Interviewer: The target is a phage protein from Clostridium: MAKKDFKNFRDPVVYVLNQELRKRNLRNKVSIEPGWDGELIQYPVELIRDSNKKVTKIIYATGADQWSQKLIRDGTGKIYQVKTTFPDSSTETIQINRFDNVVNTITEV

The starting design is a 73-residue minibinder: QRRLSPRGEGLFIRAAFKAWVAGKDGSPEEFARLMVLAGGDSARRFLRRNQDRLSSPEAREAAEILAAFLRSQ

A model of the two together, with the target as the first chain:
Amino acid sequence: MAKKDFKNFRDPVVYVLNQELRKRNLRNKVSIEPGWDGELIQYPVELIRDSNKKVTKIIYATGADQWSQKLIRDGTGKIYQVKTTFPDSSTETIQINRFDNVVNTITEV
Amino acid sequence: QRRLSPRGEGLFIRAAFKAWVAGKDGSPEEFARLMVLAGGDSARRFLRRNQDRLSSPEAREAAEILAAFLRSQ
């Protein structure tokens, strides 16, 4: 589970800078993006499925730090959007744009 | 609409991995294509951090296909 590796850091200089910025409560501005260190999720994860066993929602963490991603499907049943709801209830939506059922681009809405 | 930010790439990659790997929402090839389209640097980081930790045959296949796509870029 927990590794000896320096999470969220590519080299020693970045590691030191991120430690100092966390102390100043500025970590989200200069660190490797929030919640993303190149590793899979480390917190409890719950998958919510529909009657066809397809994942519709992913819930991360617990309590005040809980956040989630809703998988919104198109009329053919393919995932069309990923809507992330952050702990402060703000949202961010990412869209999968398909042409002839082949993924063409992925964008923020 | 606009290109994914680095945060957006990470958010998408987490969701895509859970949906395609855990939920088998599509083929491993489609997962690999999604990863490259979301952001090649983030996809390479995903492989470096996770490839040796993937236990399911489906996850390993998806990772190998992704590696091949990235090499052909």

Where do they meet?

Designer: The binder's first two helices lie against target strands, where hydrophobic residues such as Val82, Ile94 and Ile106 are bordered by charged ones. Its third helix meets a target loop around Leu40. All structures and binding outcomes here are predicted, not measured.

Interviewer: What happens with p.Arg2Lys, p.Leu4Ile, p.Gly8Gln and p.Asp25Val in the binder?

Designer: Arg2 and Asp25 form salt bridges with target Glu108 and Arg73, while Leu4 rests on target Ile94 and Ile106, and Gly8 grazes that same Ile94. Predicted binding is much weaker, with no reliable placement. Lost charge pairing or crowding at position 8 could be responsible. The starting design remains the parent, the best so far.

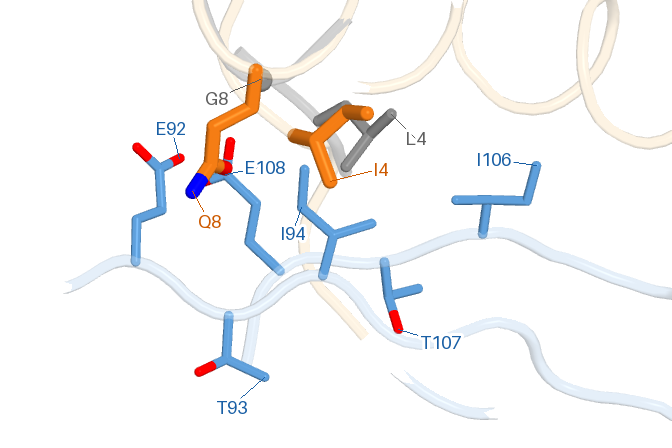
Swaps p.Leu4Ile and p.Gly8Gln are overlaid on the parent's pose near target Ile94 and Glu108, with old side chains gray, new ones orange and target residues blue. Here and below, any dashes link polar atoms that lie close in one sampled model; the discussion ignores those that don't recur across predictions.

Interviewer: And p.Arg14Gln with p.Gln51Arg?

Designer: Arg14, in the first helix, touches target Trp67 and hydrogen-bonds to the Gly35 backbone; binder Gln51 has no steady partner. Predicted affinity increases, making this the parent. Gln14 hydrogen-bonds to the target backbone at Glu39 and Ile41 and lies against Leu40. Binder Lys18 also gains a bond to target Ile41. Since Arg51 makes no lasting contact, the amide's fit to the loop is the likelier cause, though neither swap is isolated.

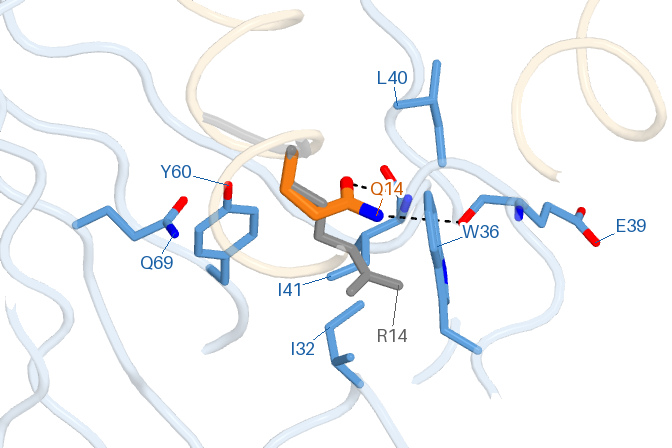
Swap p.Arg14Gln is shown beside target Glu39, Leu40 and Ile41.

Interviewer: How about p.Ala22Asn and p.Asp25Trp?

Designer: Ala22 only brushes target Arg49, while Asp25 pairs with target Lys54 and Arg73 and touches Ile79. The swaps are predicted to stabilize the complex, and both carry forward. Asn22 reaches target Lys7 and Leu47, and its backbone bonds to Arg49. Trp25 keeps the contact with target Ile79. Added packing may outweigh the lost salt bridges.

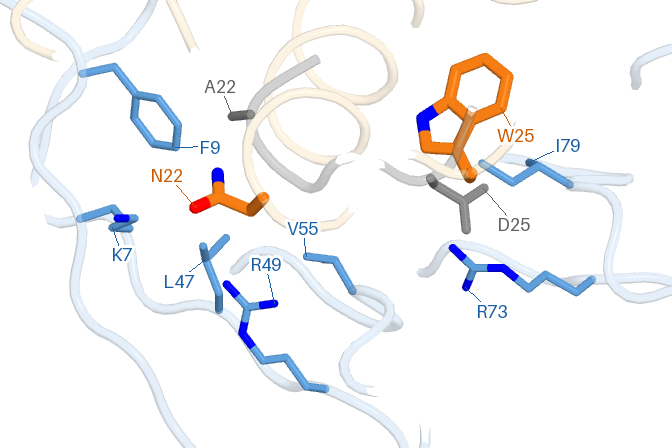
Swaps p.Ala22Asn and p.Asp25Trp appear with target Leu47, Arg49 and Ile79.

Interviewer: What do p.Arg7Phe and p.Asn50Asp do?

Designer: Arg7 forms a salt bridge with target Glu92, and Asn50 hydrogen-bonds to the target backbone at Gly38 and Leu40. Predicted affinity decreases sharply, and no dependable pose emerges. Phenylalanine cannot pair with an acid, and aspartate's side chain cannot donate hydrogen bonds, so either could be at fault.

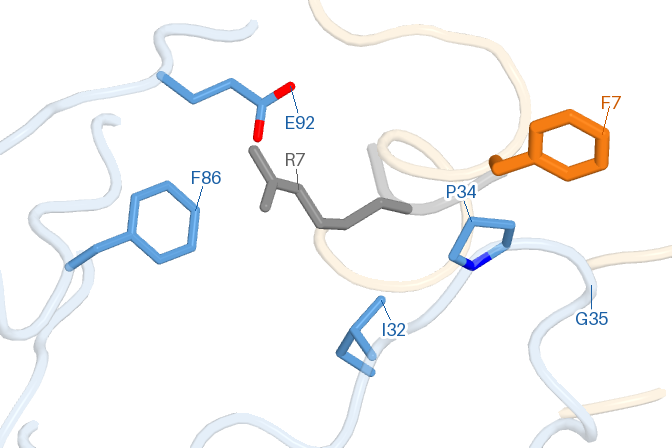
Swap p.Arg7Phe is overlaid on the parent's pose near target Phe86 and Glu92.

Interviewer: And p.Arg2Tyr with p.Ser5Asn?

Designer: Both original residues hold target Glu108, Arg2 through a salt bridge and backbone pairing, Ser5 through hydrogen bonds. Predicted binding is far weaker. The binder's position becomes uncertain, perhaps because its N-terminal loop loses an anchor.

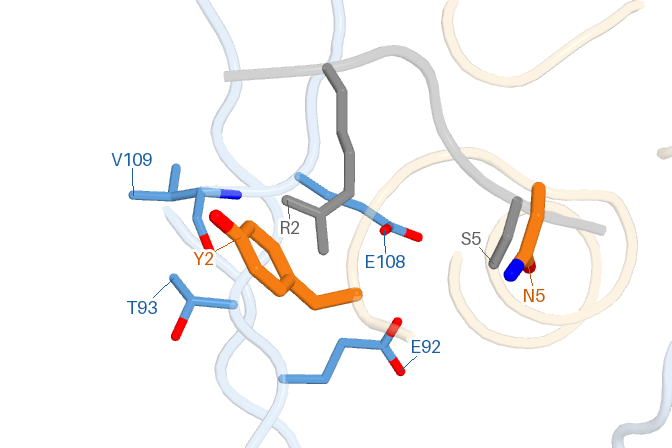
Swaps p.Arg2Tyr and p.Ser5Asn are laid onto the parent's pose by target Glu108.

Interviewer: What about p.Ala19Phe and p.Trp25Tyr?

Designer: Ala19 sits against target Val55, and Trp25 against target Ile79. This pair is predicted to destabilize the complex greatly. Tyr25 keeps its partner and Phe19 reaches target Val45 and Ile58, but the binder shifts and loses backbone bonds to target Lys54. A ring at position 19 may be too bulky.

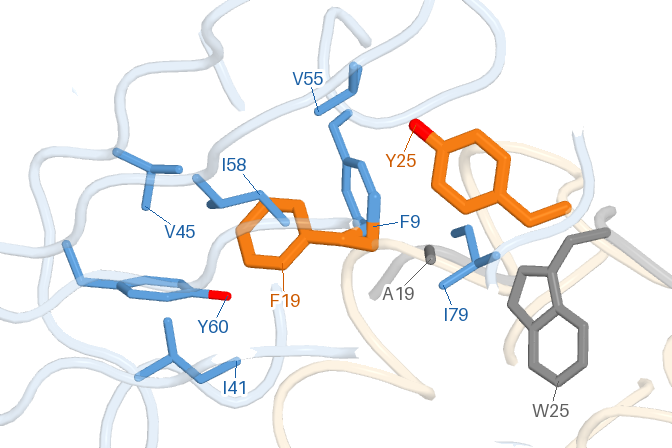
Swaps p.Ala19Phe and p.Trp25Tyr appear near target Val45, Ile58 and Ile79, with the parent overlaid on the new pose.

Interviewer: How does the variant with p.Glu30His and p.Phe46Trp fare?

Designer: Glu30, in the second helix, pairs with target Arg98; Phe46, in the third, nestles against target Trp36 and Leu40. Predicted affinity decreases steeply, leaving no trustworthy pose. Removing the negative charge or enlarging the ring could each explain it.

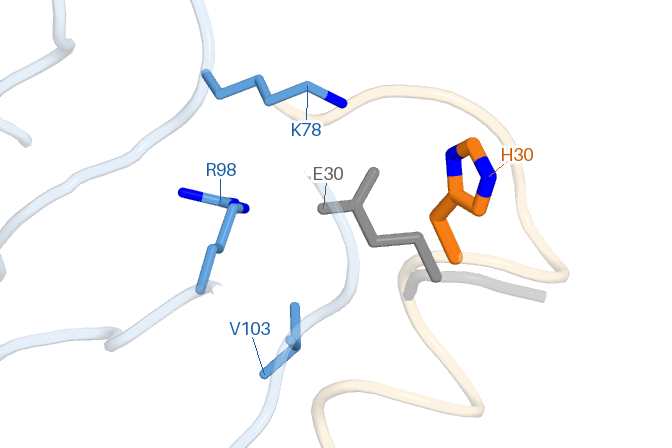
Swap p.Glu30His is placed on the parent's pose near target Arg98.

Interviewer: And p.Gly10Glu with p.Glu30Trp?

Designer: Gly10 just reaches target Trp36, and Glu30 has that salt bridge. Predicted binding is much weaker, with no settled arrangement. Both variants lacking Glu30 suffer, suggesting its charge matters, but each carries another swap, and Glu10 might crowd the target loop.

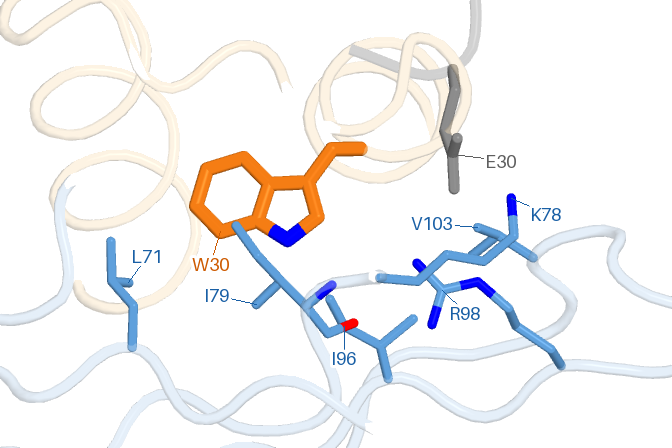
Swap p.Glu30Trp is overlaid on the parent's pose near target Arg98 and Val103.

Interviewer: What comes of p.Leu34Thr and p.Arg53Leu?

Designer: Leu34 covers target Ile96, Val103 and Ile106, while Arg53 lies near a like charge, target Arg10. Predicted affinity decreases greatly. Thr34 hardly reaches its patch, Leu53 has no steady contact, and bonds to target Ile41 disappear. Losing hydrophobic coverage probably costs more than relieving repulsion gains.

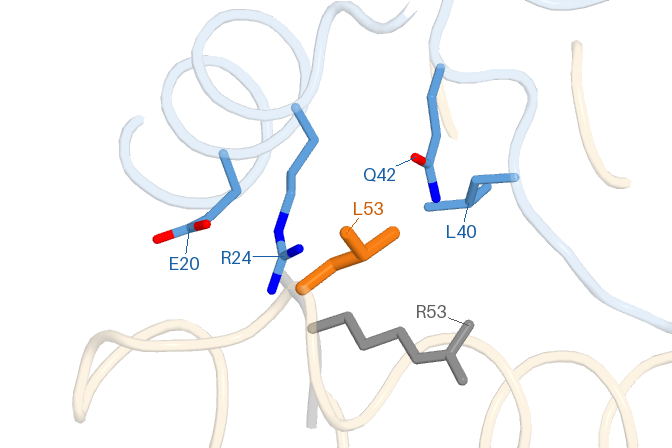
Swap p.Arg53Leu appears with target Leu40 and Gln42, the parent overlaid on the new pose.

Interviewer: What about p.Arg2Glu with p.Phe46Trp?

Designer: Arg2 grips target Glu108, and Phe46 meets target Trp36 and Leu40. Together the swaps are predicted to destabilize the complex severely. The binder moves, Glu2 touches target Thr107 instead, and Trp46 finds no steady partner. Repulsion from target Glu108 is plausible, as is a poor fit for the larger ring.

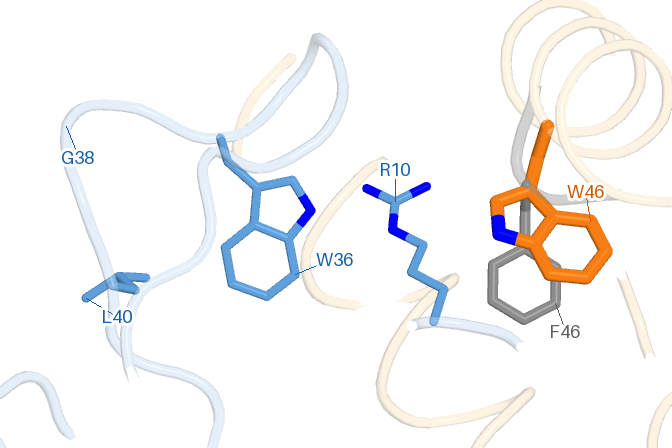
Swap p.Phe46Trp is shown with target Trp36 and Leu40.

Interviewer: And p.Arg3Pro, p.Phe12Met, p.Trp25Asp and p.Ser55Lys?

Designer: Arg3 skims target Glu108, and Phe12 lies on target Val82, Ile94, Ile96 and Ile106. Trp25 touches target Ile79, and Ser55 bonds to the target backbone around Phe9. Predicted binding is stronger, and this becomes the parent. Met12 keeps the same hydrophobic partners, Asp25 restores the salt bridge to target Arg73, Pro3 stays marginal, and Lys55 disengages. Flexible methionine or the recovered charge pair may help, but the credit cannot be assigned.

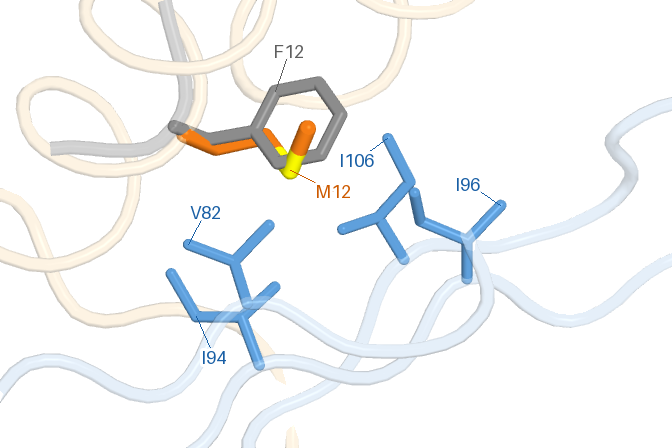
Swap p.Phe12Met is shown among target Val82, Ile94, Ile96 and Ile106.

Interviewer: What do p.Gln14His and p.Asn22Trp do?

Designer: Gln14 bonds to the backbone of target Glu39 and Ile41; Asn22 contacts target Leu47 and Arg49. Predicted affinity decreases. His14 bonds to target Leu40 instead and touches Trp36 and Tyr60. Trp22 rests on target Val45 and Leu47 without the Arg49 bond. The new packing apparently cannot replace the original hydrogen bonds.

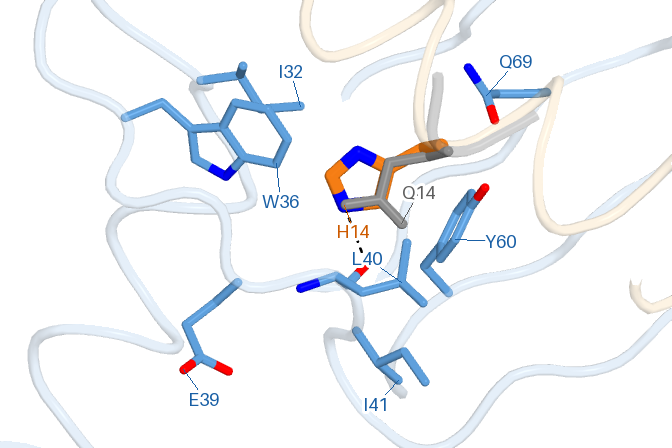
Swap p.Gln14His appears beside target Trp36, Leu40 and Tyr60.

Interviewer: How about p.Gly10Ser and p.Asn22Pro?

Designer: Gly10 lightly touches target Trp36, and Asn22 bonds through its backbone to target Arg49. For this variant, predicted binding is far weaker. The pose changes, with Ser10 against target Ile32 and Trp36 and Pro22 out of steady contact. Proline lacks a backbone amide hydrogen and may distort the end of the helix.

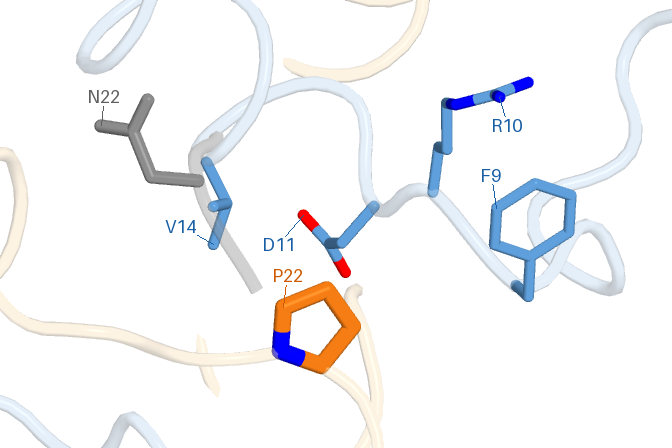
Swap p.Asn22Pro appears with target Phe9 and Arg10, the parent overlaid on the new pose.

Interviewer: And p.Arg2Lys with p.Arg7Tyr?

Designer: These arginines pair with target Glu108 and Glu92, respectively. The swaps are predicted to destabilize the complex. Lys2 keeps the backbone bond but not the salt bridge, and Tyr7 makes only glancing contact. The lost bridges probably explain it, and a positive charge alone seems not to reproduce arginine's reach and geometry.

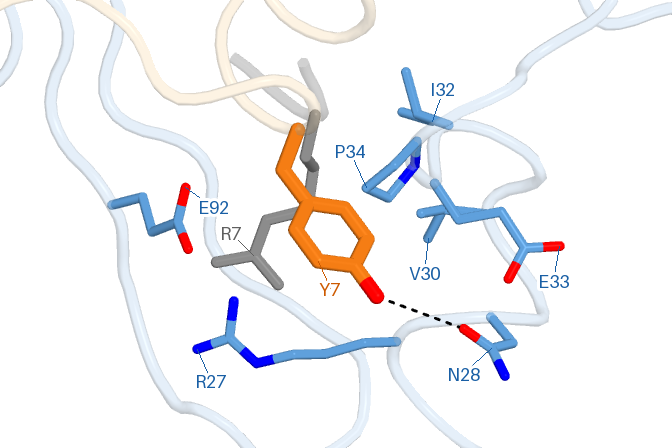
Swap p.Arg7Tyr is shown near target Asn28, Ile32 and Glu92.

Interviewer: What happens with p.Leu34Lys and p.Leu37Met?

Designer: Between them, these second-helix leucines cover target Ile96, Val103 and Ile106. Predicted affinity decreases sharply, and the binder cannot be placed with confidence. Burying lysine's charge would be costly; like the threonine variant, this suggests position 34 needs a sizeable hydrophobic side chain.

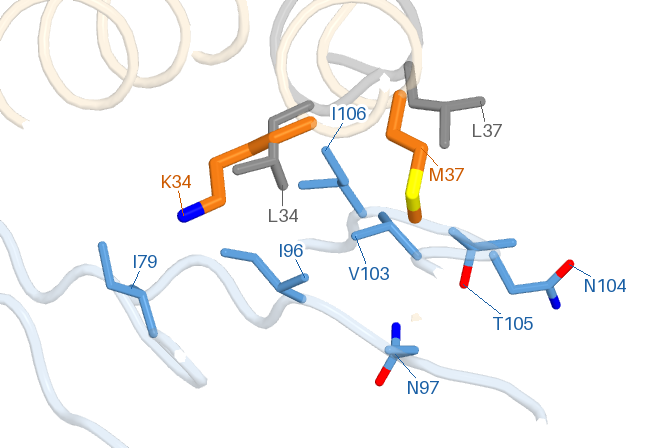
Swaps p.Leu34Lys and p.Leu37Met are laid onto the parent's pose by target Ile96, Val103 and Ile106.

Interviewer: What about p.Ala15Ile and p.Ser42Lys?

Designer: Ala15 touches target Val82, and Ser42 touches target Trp36. Predicted binding is much weaker. Ile15 adds contacts with target Ile58, Gln69 and Leu71, yet binder Met12, Gln14 and Lys18 each lose an interaction, and Lys42 merely grazes target Pro34. Extra bulk at position 15 may unseat its neighbors, though the lysine could also contribute.

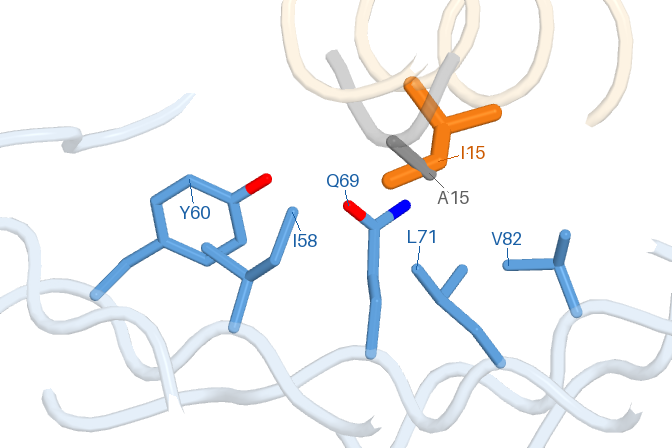
Swap p.Ala15Ile is shown among target Ile58, Gln69, Leu71 and Val82.

Interviewer: And p.Arg2Lys, p.Gln14His, p.Arg33Met and p.Arg49Phe?

Designer: Arg2 holds target Glu108, Gln14 the target loop's backbone, and Arg33 the backbone of target Val103. Binder Arg49 forms salt bridges with target Asp37 and Glu39. The combination is predicted to destabilize the complex greatly. Without a credible pose, contacts cannot explain it, although disturbing so many polar interactions is a likely cause.

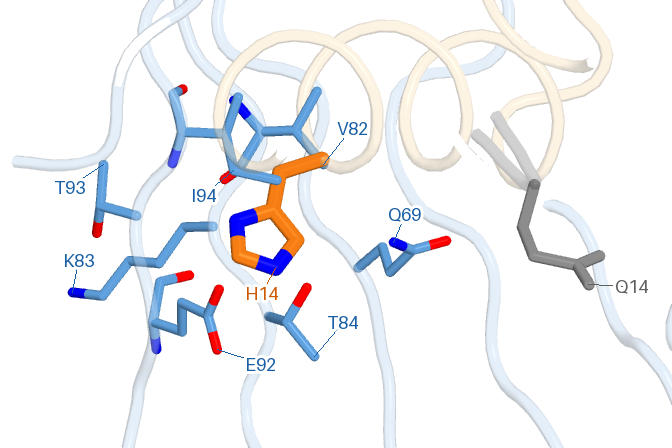
Swap p.Gln14His is overlaid on the parent's pose, with target Gln69, Val82 and Thr84 drawn.

Interviewer: Which design comes out best overall?

Designer: The one carrying p.Arg3Pro, p.Phe12Met, p.Arg14Gln, p.Ala22Asn, p.Gln51Arg and p.Ser55Lys, with Asp25 restored. Its predicted binding is much stronger than the starting design's, and its interface is modelled confidently. Its sequence is: QRPLSPRGEGLMIQAAFKAWVNGKDGSPEEFARLMVLAGGDSARRFLRRNRDRLKSPEAREAAEILAAFLRSQ

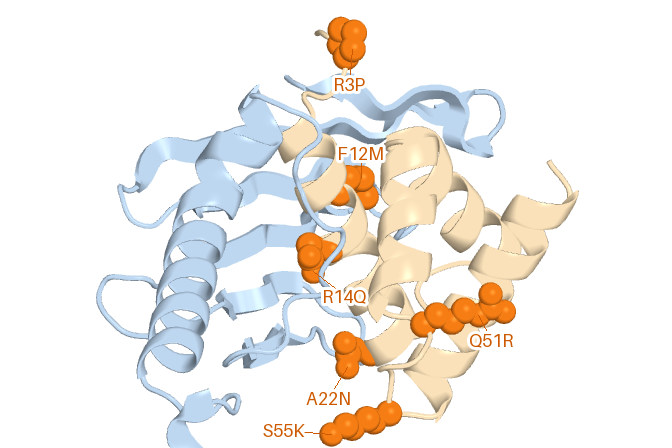
The whole final complex shows the target in pale blue, the binder in pale orange, and side chains that differ from the start as orange spheres.

Interviewer: So what does this target want from a binder?

Designer: The predictions favor a hydrophobic center, with binder Leu4, Leu11, Met12, Leu34 and Leu37 on the target strands, and Phe46 against target Trp36 and Leu40. Around it, they favor complementary charges: binder Arg2, Arg7 and Arg49 facing target acids, and binder Glu30 facing target Arg98. Binder Asp25 pairs with target Arg73, though tryptophan there also appears in an improved variant. Amides suit binder positions 14 and 50, where they bond to the target loop's backbone, and asparagine suits position 22.

They disfavor bulk at binder positions 8, 10, 15 and 19, polar residues at 34, proline at 22, tryptophan at 46, and replacing the arginines at 2 and 7. Because the swaps always come in groups, each of these preferences is an inference. Across the variants, the predictions tend to favor new contacts that leave the hydrophobic center and its neighboring anchors in place.